# Editing an antibody Fv against a bacterial pyrophosphokinase

The target is bacterial 2-amino-4-hydroxy-6-hydroxymethyldihydropteridine diphosphokinase: MRAVLSIGSNMEDRRALLQTVFDEFAAETVAASPVFATPPWGVTDQDEFLNAVLIVDVECTPLELLRRGQKLEEAAERVRVRHWGPRTLDVDIVQIDGVTSDDPELTLPHPYAHERAFVLVPWLAADEHARLNGTPVRELIAGLDEDEVAAVKEVG

The starting binder is an antibody Fv: VH: QVQLQQSGAELVRPGTSVKMSCKAAGYNSIDHPQGWIKQRPGHGLEWIGDIYMFIGLINYNEKFKVKATLTADTSSVTAYMQLSSLTSEDSAIYYCTRRDEEKKGYWGQGTLVTVSA VL: DIVMTQSPSSLAMSVGQKVTLSCKSSQSLLYKLRNNNKLAWYQQKPGQSPKMLVYFATERYSGVPDRFIGSGSGTDFTLTISSVQAEDLADYFCQQRLRRPKTFGAGTKLELK

Folding the sequences together gives this model.
């Protein structure tokens, strides 16, 4: 099955944490975006988020894919310097082709991806023809606030 | 510091097309959309559309969707606007605009288009 | 489309007087996620391109004199010039940037007596 993964990290060695996801899915990756930086949520500007998107072809169930992402998140928590605050690595399933789910544990398509520049901009970079539940990602980005889109900067 | 250099004035005949350019210097990231504005005496400022140059997204004011075509060349950081089927109503000054990361707004010097029989 | 209404359409003032320009939008310009209003003010002197004075309704662009003060929120905005100078003779425009098309007000022409 083909899936779109959105990954993010805002703490510690953020590039290395994203790399654990790239490495896990290396053999299954159809396309990957560059890494992007976004400003932290709220008032601080010192700890930028790093975000990327992976498009993968996997031979597992949706729940098994979720569990693979959760294992990476759990591994990142075990090396965490602090035991409080936001998670150090997020691995979200944005969409799985041909699959919808109302399961609270695994809602598909992701309920908030349509309004998140840090998901949509990297996704378009990975696939110029990207569609979220049939809607072109380029159209979703056009509907976002211009400052939110501009804040998602490619860093490599 | 961002600078926007627009192409020179155009004197054109009705029913033809014109293509103008707007080159950005001093700043090349994919930050804010590059916009186009029409100004005629007595009609104020009209937003034509914009383009996210590096993402390749083009947005039009519905009023101008048939009249104007926006394109860009990312290698030279140059945006283009083509106006088609020109009439006297298209005689105006056309500005390009852009903002930087510090929210500063920049306007080009304008391109005067005169449509004359 | 969000309609922007400016008043007055023109105003004649003497140097040193306080000027208040009004801009009203048909919809709130508050972007709740970031708690800012997507409104800009521009000055256009005769024969020149517009220049930004204020962004986010209240934030003065760098290098703009302190006498230019943007205020307001939601649907009601003002540009105040606390002590008008001869060089302030221009047209003044507001623009909303919350939603495409990013519409302008019709402008206020400021003239000296």
């Amino acid at each position: 099955m083909r899936a779109v993964l959105s990954i993010g990290s805002n703490m510690e060695d953020r590039r290395a944490l994203l790399q654990t996801v790239f490495d896990e899915f290396a053999a299954e990756t159809v396309a990957a975006s560059p890494v992007f930086a976004t400003p932290p949520w709220g008032v601080t500007d010192q700890d930028e988020f790093l975000n990327a998107v992976l498009i993968v072809d996997v031979e597992c169930t949706p729940l098994e894919l979720l569990r693979r992402g959760q294992k990476l998140e759990e591994a990142a928590e075990r090396v965490r310097v602090r035991h409080w605050g936001p998670r150090t690595l997020d691995v979200d399933i944005v969409q799985i082709d041909g699959v919808t789910s109302d399961d609270p544990e695994l809602t598909l398509p992701h309920p908030y991806a349509h309004e998140r520049a840090f998901v949509l901009v990297p996704w378009l970079a990975a696939d110029e023809h990207a569609r979220l539940n049939g809607t072109p990602v380029r159209e979703l980005i056009a509907g976002l606030d211009e400052d939110e889109v501009a804040a998602v900067k490619e860093v490599g | 510091q961002v600078q926007l250099q627009q192409s020179g004035a155009e004197l054109v005949r009705p029913g033809t097309s014109v293509k103008m350019s707007c080159k950005a210097a001093g700043y090349n990231s994919i930050d804010h959309p590059q916009g186009w504005i029409k100004q005629r005496p007595g009609h104020g400022l009209e937003w034509i559309g914009d383009i996210y140059m590096f993402i390749g997204l083009i947005n039009y004011n519905e009023k101008f969707k048939v009249k104007a075509t926006l394109t860009a060349d990312t290698s030279s950081v140059t945006a283009y606007m083509q106006l088609s089927s020109l009439t006297s109503e298209d005689s105006a000054i056309y500005y390009c605009t852009r903002r930087d990361e510090e929210k500063k707004g920049y306007w080009g010097q304008g391109t005067l288009v005169t449509v004359s029989a | 489309d969000i309609v922007m209404t400016q008043s007055p359409s023109s105003l004649a003032m003497s140097v040193g007087q306080k000027v208040t320009l009004s801009c009203k939008s048909s919809q709130s310009l508050l972007y709740k996620l970031r708690n800012n209003n997507k409104l800009a003010w521009y000055q256009q002197k005769p024969g020149q391109s517009p220049k930004m004075l204020v962004y986010f309704a209240t934030e003065r662009y760098s290098g703009v004199p302190d006498r230019f003060i943007g205020s307001g929120s939601g649907t009601d905005f003002t540009l105040t010039i606390s002590s008008v100078q001869a060089e302030d003779l221009a047209d003044y425009f507001c623009q909303q940037r919350l939603r495409r098309p990013k519409t302008f007000g019709a402008g206020t022409k400021l003239e000296l007596k």

The site centres on an acidic stretch of the target, Asp145, Glu146, Asp147 and Glu148. Around it lie hydrophobic helix residues, including Ile141, Ala142, Val149 and Ala150, and a loop carrying Lys153.

Binder residues are labelled heavy or light and numbered sequentially along each chain; unlabelled residues belong to the target. Each trial edits the baseline, the best design so far. All structures, gains, losses and ties here are computational estimates, not measurements.

## Heavy p.Leu57Val

Heavy Leu57, in CDR-H2, rests against Arg138 and Ile141. With valine here, the Fv is predicted to bind more tightly than the starting design, and it becomes the baseline.

Valine meets Ile141 and Ala142, and heavy Asn59 also reaches Ala142, although heavy Ile55 leaves Leu124 and light Leu33 leaves Trp41. A shorter hydrophobic side chain may let the loop settle more comfortably against this helix.

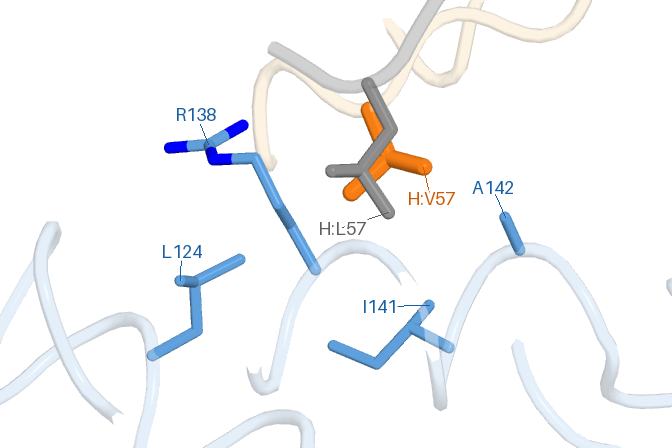
Heavy p.Leu57Val near Leu124, Arg138, Ile141 and Ala142, with the old side chain gray, the new one orange and target residues blue. Dashes in these pictures mark polar contacts in a single prediction; the text follows the consensus of the predictions, so the two can differ.

## Light p.Lys38His

Light Lys38, in CDR-L1, forms salt bridges with Asp145 and Asp147. With histidine, the modelled association deteriorates sharply, and the lysine stays.

Only a hydrogen bond to Asp145 remains. Histidine is shorter and mostly uncharged at neutral pH, so it probably cannot replace a positive charge shared between these aspartates.

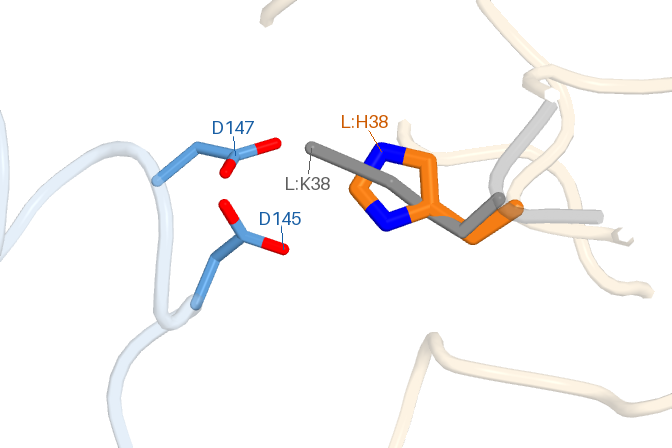
Light p.Lys38His with Asp145 and Asp147.

## Light p.Arg97Asn

Light Arg97, in CDR-L3, makes a salt bridge to Glu146. For the asparagine variant, predicted affinity stays about level, and the baseline is unchanged.

Asparagine hydrogen-bonds to Glu146, while light Arg100 picks up a salt bridge to it. Heavy Tyr52 also reaches Glu146, and light Leu33 regains Trp41. With other positive residues nearby, this charge seems replaceable.

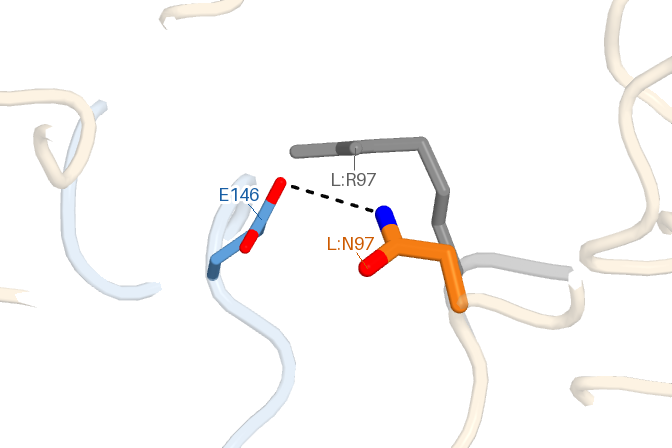
Light p.Arg97Asn with Glu146.

## Heavy p.Asn59Leu

Heavy Asn59, in CDR-H2, lies against Ala142. The leucine variant is predicted to bind worse and is set aside.

Leucine still touches Ala142, but heavy His32 loses Ala150 and heavy Pro33 loses Glu146, while new contacts appear at Lys153, Trp41 and Asp147. The Fv may be sitting slightly differently, though these exchanges do not clearly explain the loss.

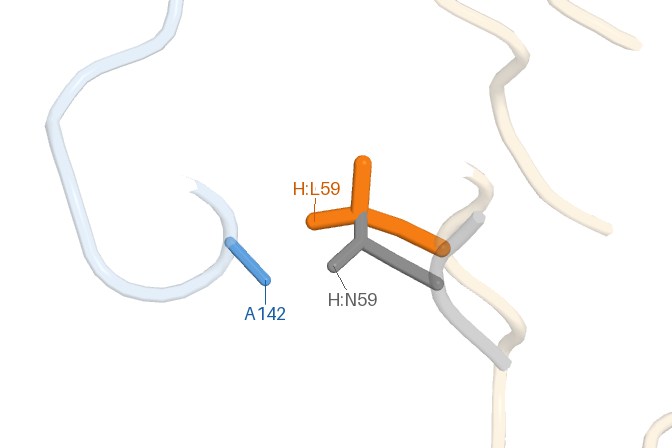
Heavy p.Asn59Leu with Ala142.

## Heavy p.Tyr52Val

Heavy Tyr52, also in CDR-H2, leans on Val149. Introduced into the baseline, valine produces a large loss in computed binding, so the tyrosine is kept.

Valine makes no lasting contact with the target, and heavy Pro33 slips off Glu146. New contacts from heavy Phe54 to Phe36 and from light Arg97 to Glu146 do not compensate. Covering Val149 probably takes the reach and breadth that the ring supplies.

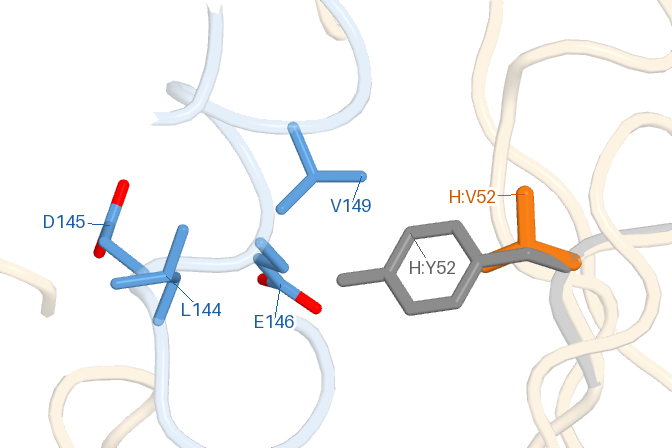
Heavy p.Tyr52Val with Leu144, Asp145, Glu146 and Val149.

## Heavy p.Ser29Asp + p.Asp31Ser + p.Glu101Asp

In CDR-H1, heavy Ser29 has no stable partner and heavy Asp31 only grazes Ala150. In CDR-H3, heavy Glu101 forms a salt bridge with Lys153. Versus the baseline, the combined variant is predicted to be the stronger binder, and all three edits carry forward.

Heavy Asp29 now lies against Lys153 and forms a salt bridge, while heavy Asp101 preserves the existing one. Heavy Ser31 sits against Ala150, and heavy Ile55 gains Ile141. Moving negative charge from beside an alanine to beside a lysine is a plausible benefit, but no single edit can be credited.

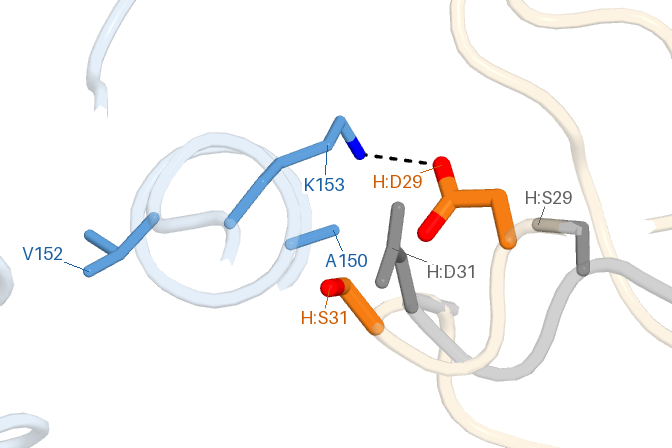
Heavy p.Asp31Ser + p.Ser29Asp with Ala150, Val152 and Lys153.

## Light p.Lys102Phe

Light Lys102, in CDR-L3, is another salt-bridge partner of Glu146. With phenylalanine, the Fv is predicted to bind about as tightly as the baseline, which stands.

The ring rests against Glu146, and heavy Asp50 no longer sits close to that like charge. New packing and reduced repulsion may offset the lost salt bridge.

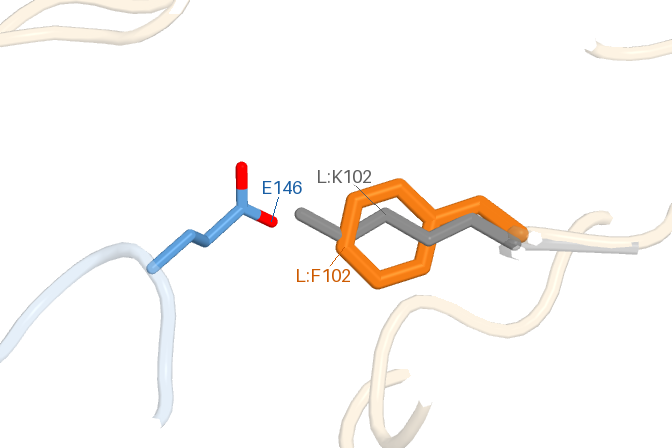
Light p.Lys102Phe with Glu146.

## Heavy p.Gly56Asn + p.Arg99Lys + light p.Glu59Asn

Heavy Gly56 makes a backbone hydrogen bond to Arg138, heavy Arg99 forms a salt bridge with Glu146, and light Glu59 has no regular target contact. With these edits, the modelled association seems to hold, and none is adopted.

Heavy Asn56 keeps the backbone bond, which needs no particular side chain. Heavy Lys99 pairs with Glu146 and Asp147, and light Asn59 stays clear of the target. The existing interactions survive, which may explain the tie.

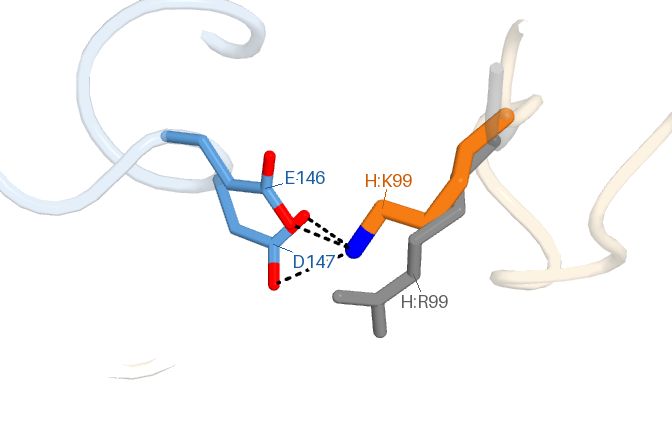
Heavy p.Arg99Lys with Glu146 and Asp147.

## Light p.Leu33Ile

Light Leu33, in CDR-L1, touches Trp41 in the current baseline. For the isoleucine variant, computed affinity stays roughly level, and leucine remains.

Isoleucine gives up Trp41 and merely brushes Glu148. The tryptophan contact has come and gone in earlier trials, so it probably contributes little.

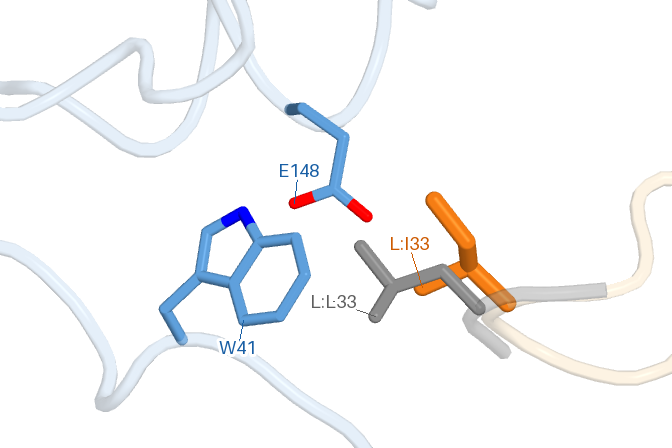
Light p.Leu33Ile with Trp41 and Glu148.

## Heavy p.Pro33His

Heavy Pro33, in CDR-H1, makes only a glancing contact with Glu146. The histidine variant is expected to bind worse and is dropped.

Histidine lies against Glu146 and Val149, and heavy Ser31 gains hydrogen bonds involving the backbone at Ala150, Val152 and Lys153. However, heavy Ser31 and heavy His32 stop packing against Ala150, and heavy Ile55 leaves Ile141. Replacing the compact, rigid proline may reshape the loop at a cost the new contacts cannot repay.

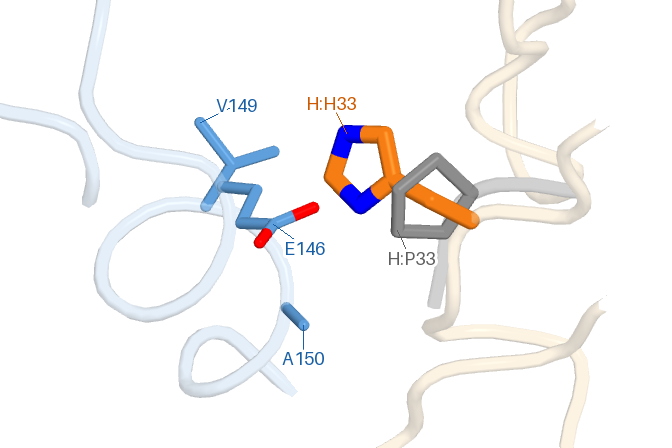
Heavy p.Pro33His with Glu146, Val149 and Ala150.

## Heavy p.Pro33Thr + p.Ile55Leu + light p.Tyr31Leu

Heavy Pro33 grazes Glu146, and heavy Ile55 nestles against Val121, Leu124 and Ile141. Light Tyr31 covers Asp145 and Glu148, hydrogen-bonding to the latter. Together, the edits produce a large predicted loss in binding, and the baseline stays.

Heavy Thr33 has no lasting contact. Heavy Leu55 meets Val121, Leu124 and Ala125, with a backbone hydrogen bond to Arg138. Light Leu31 only skims Asp145 and has no hydroxyl to offer Glu148. Heavy Ser31 shifts toward Lys153, but the Ala150 packing and the heavy Asp101 salt bridge disappear. Losing the tyrosine and disturbing CDR-H1 are both plausible causes, and this trial cannot separate them.

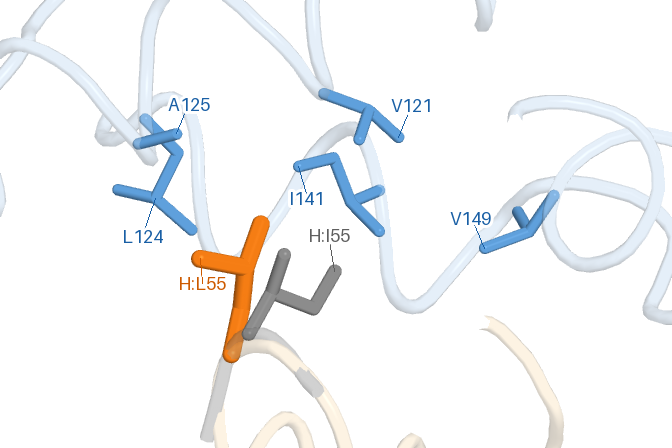
Heavy p.Ile55Leu with Val121, Leu124, Ala125, Ile141 and Val149.

## Heavy p.Arg99Lys

Here the edit at heavy Arg99, the CDR-H3 partner of Glu146, is made alone. Versus the baseline, the variant is predicted to be about an equally good binder, and arginine stays.

Lysine again reaches both Glu146 and Asp147, without a clear benefit. Either positive side chain appears to serve.

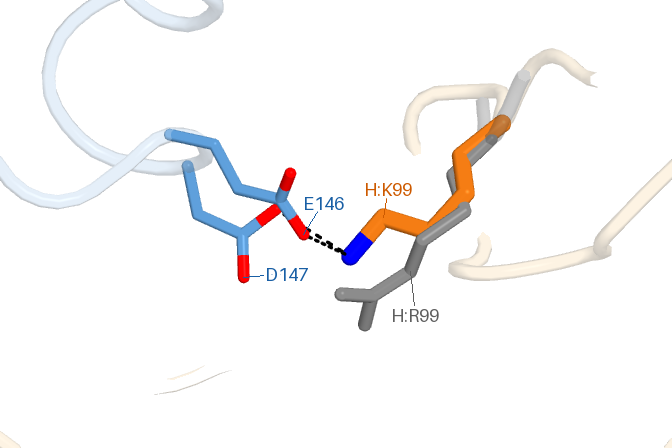
Heavy p.Arg99Lys with Glu146 and Asp147.

## Heavy p.Lys103Phe + light p.Asn36Gln + p.Lys102Phe

Heavy Lys103 rests against Asp147, light Asn36 has no settled target contact, and light Lys102 pairs with Glu146. The resulting Fv is predicted to bind about as tightly as the baseline, and the edits are not kept.

Heavy Phe103 lies against Asp147 and light Phe102 against Glu146, while light Gln36 remains uninvolved. Heavy Arg99 adds packing against Glu146, and heavy Asp50 is again no longer close to it. Neither lysine's charge seems essential in this combination.

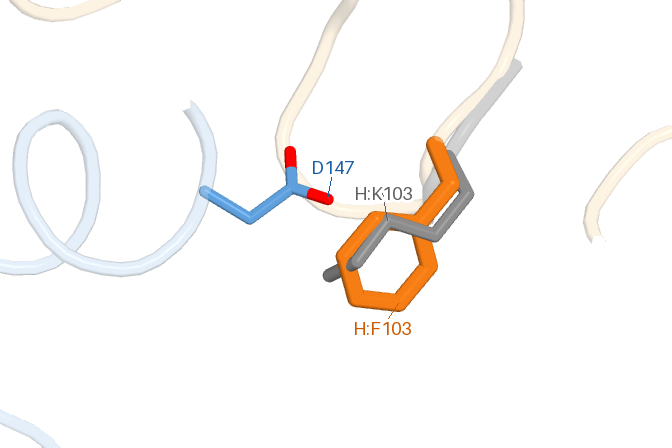
Heavy p.Lys103Phe with Asp147.

## Heavy p.Lys103Pro

Heavy Lys103, in CDR-H3, touches Asp147 without forming a salt bridge. With proline, the modelled association seems to hold, leaving the baseline as it is.

Proline makes no consistent contact with the target, which suggests that the lysine's contact adds little.

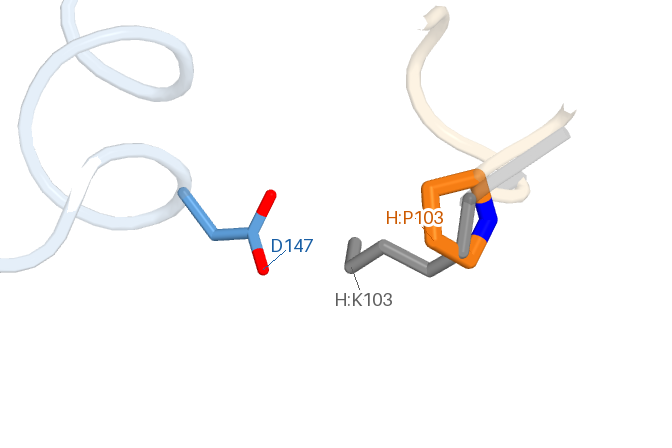
Heavy p.Lys103Pro with Asp147.

## The final design

The best design carries heavy p.Ser29Asp + p.Asp31Ser + p.Leu57Val + p.Glu101Asp, with the light chain unchanged. It is predicted to bind far better than the start, and its interface is modelled with confidence.

Its sequence is: VH: QVQLQQSGAELVRPGTSVKMSCKAAGYNDISHPQGWIKQRPGHGLEWIGDIYMFIGVINYNEKFKVKATLTADTSSVTAYMQLSSLTSEDSAIYYCTRRDDEKKGYWGQGTLVTVSA VL: DIVMTQSPSSLAMSVGQKVTLSCKSSQSLLYKLRNNNKLAWYQQKPGQSPKMLVYFATERYSGVPDRFIGSGSGTDFTLTISSVQAEDLADYFCQQRLRRPKTFGAGTKLELK

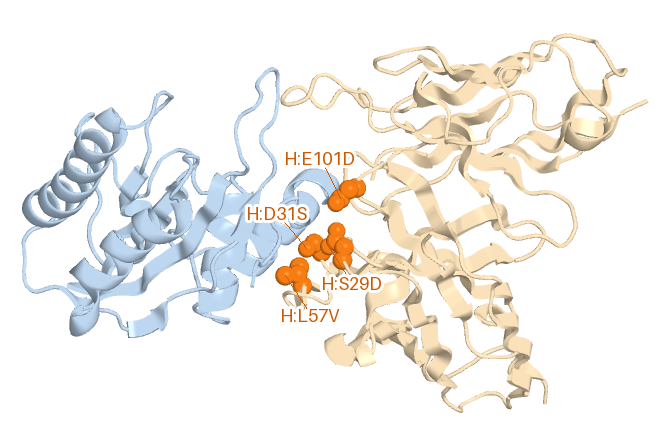
The final complex, with the target pale blue, the binder pale orange and side chains that differ from the start as orange spheres.

## What this target wants

The predictions favor positive charge facing the acidic stretch, above all lysine at light 38, between Asp145 and Asp147. Glu146 is more forgiving: heavy 99 takes arginine or lysine, and light 97 or light 102 can individually give up its charge. At Lys153, the favored arrangement is aspartate at heavy 29 and heavy 101 with serine at heavy 31, tested only as a set.

On the hydrophobic surface, the models favor a large ring such as tyrosine at heavy 52 over Val149, and the smaller valine at heavy 57 against Ile141 and Ala142. Light Tyr31 at Glu148 and heavy Ile55 against Val121, Leu124 and Ile141 are sensible to retain, although neither was changed alone. Light 33 and heavy 103 tolerate the substitutions tried.

The predictions argue against histidine at light 38, valine at heavy 52, leucine at heavy 59 and replacing heavy Pro33. Packing between CDR-H1 and Ala150 also looks worth protecting, since every variant that loses it is predicted to bind worse, even when it gains contacts elsewhere.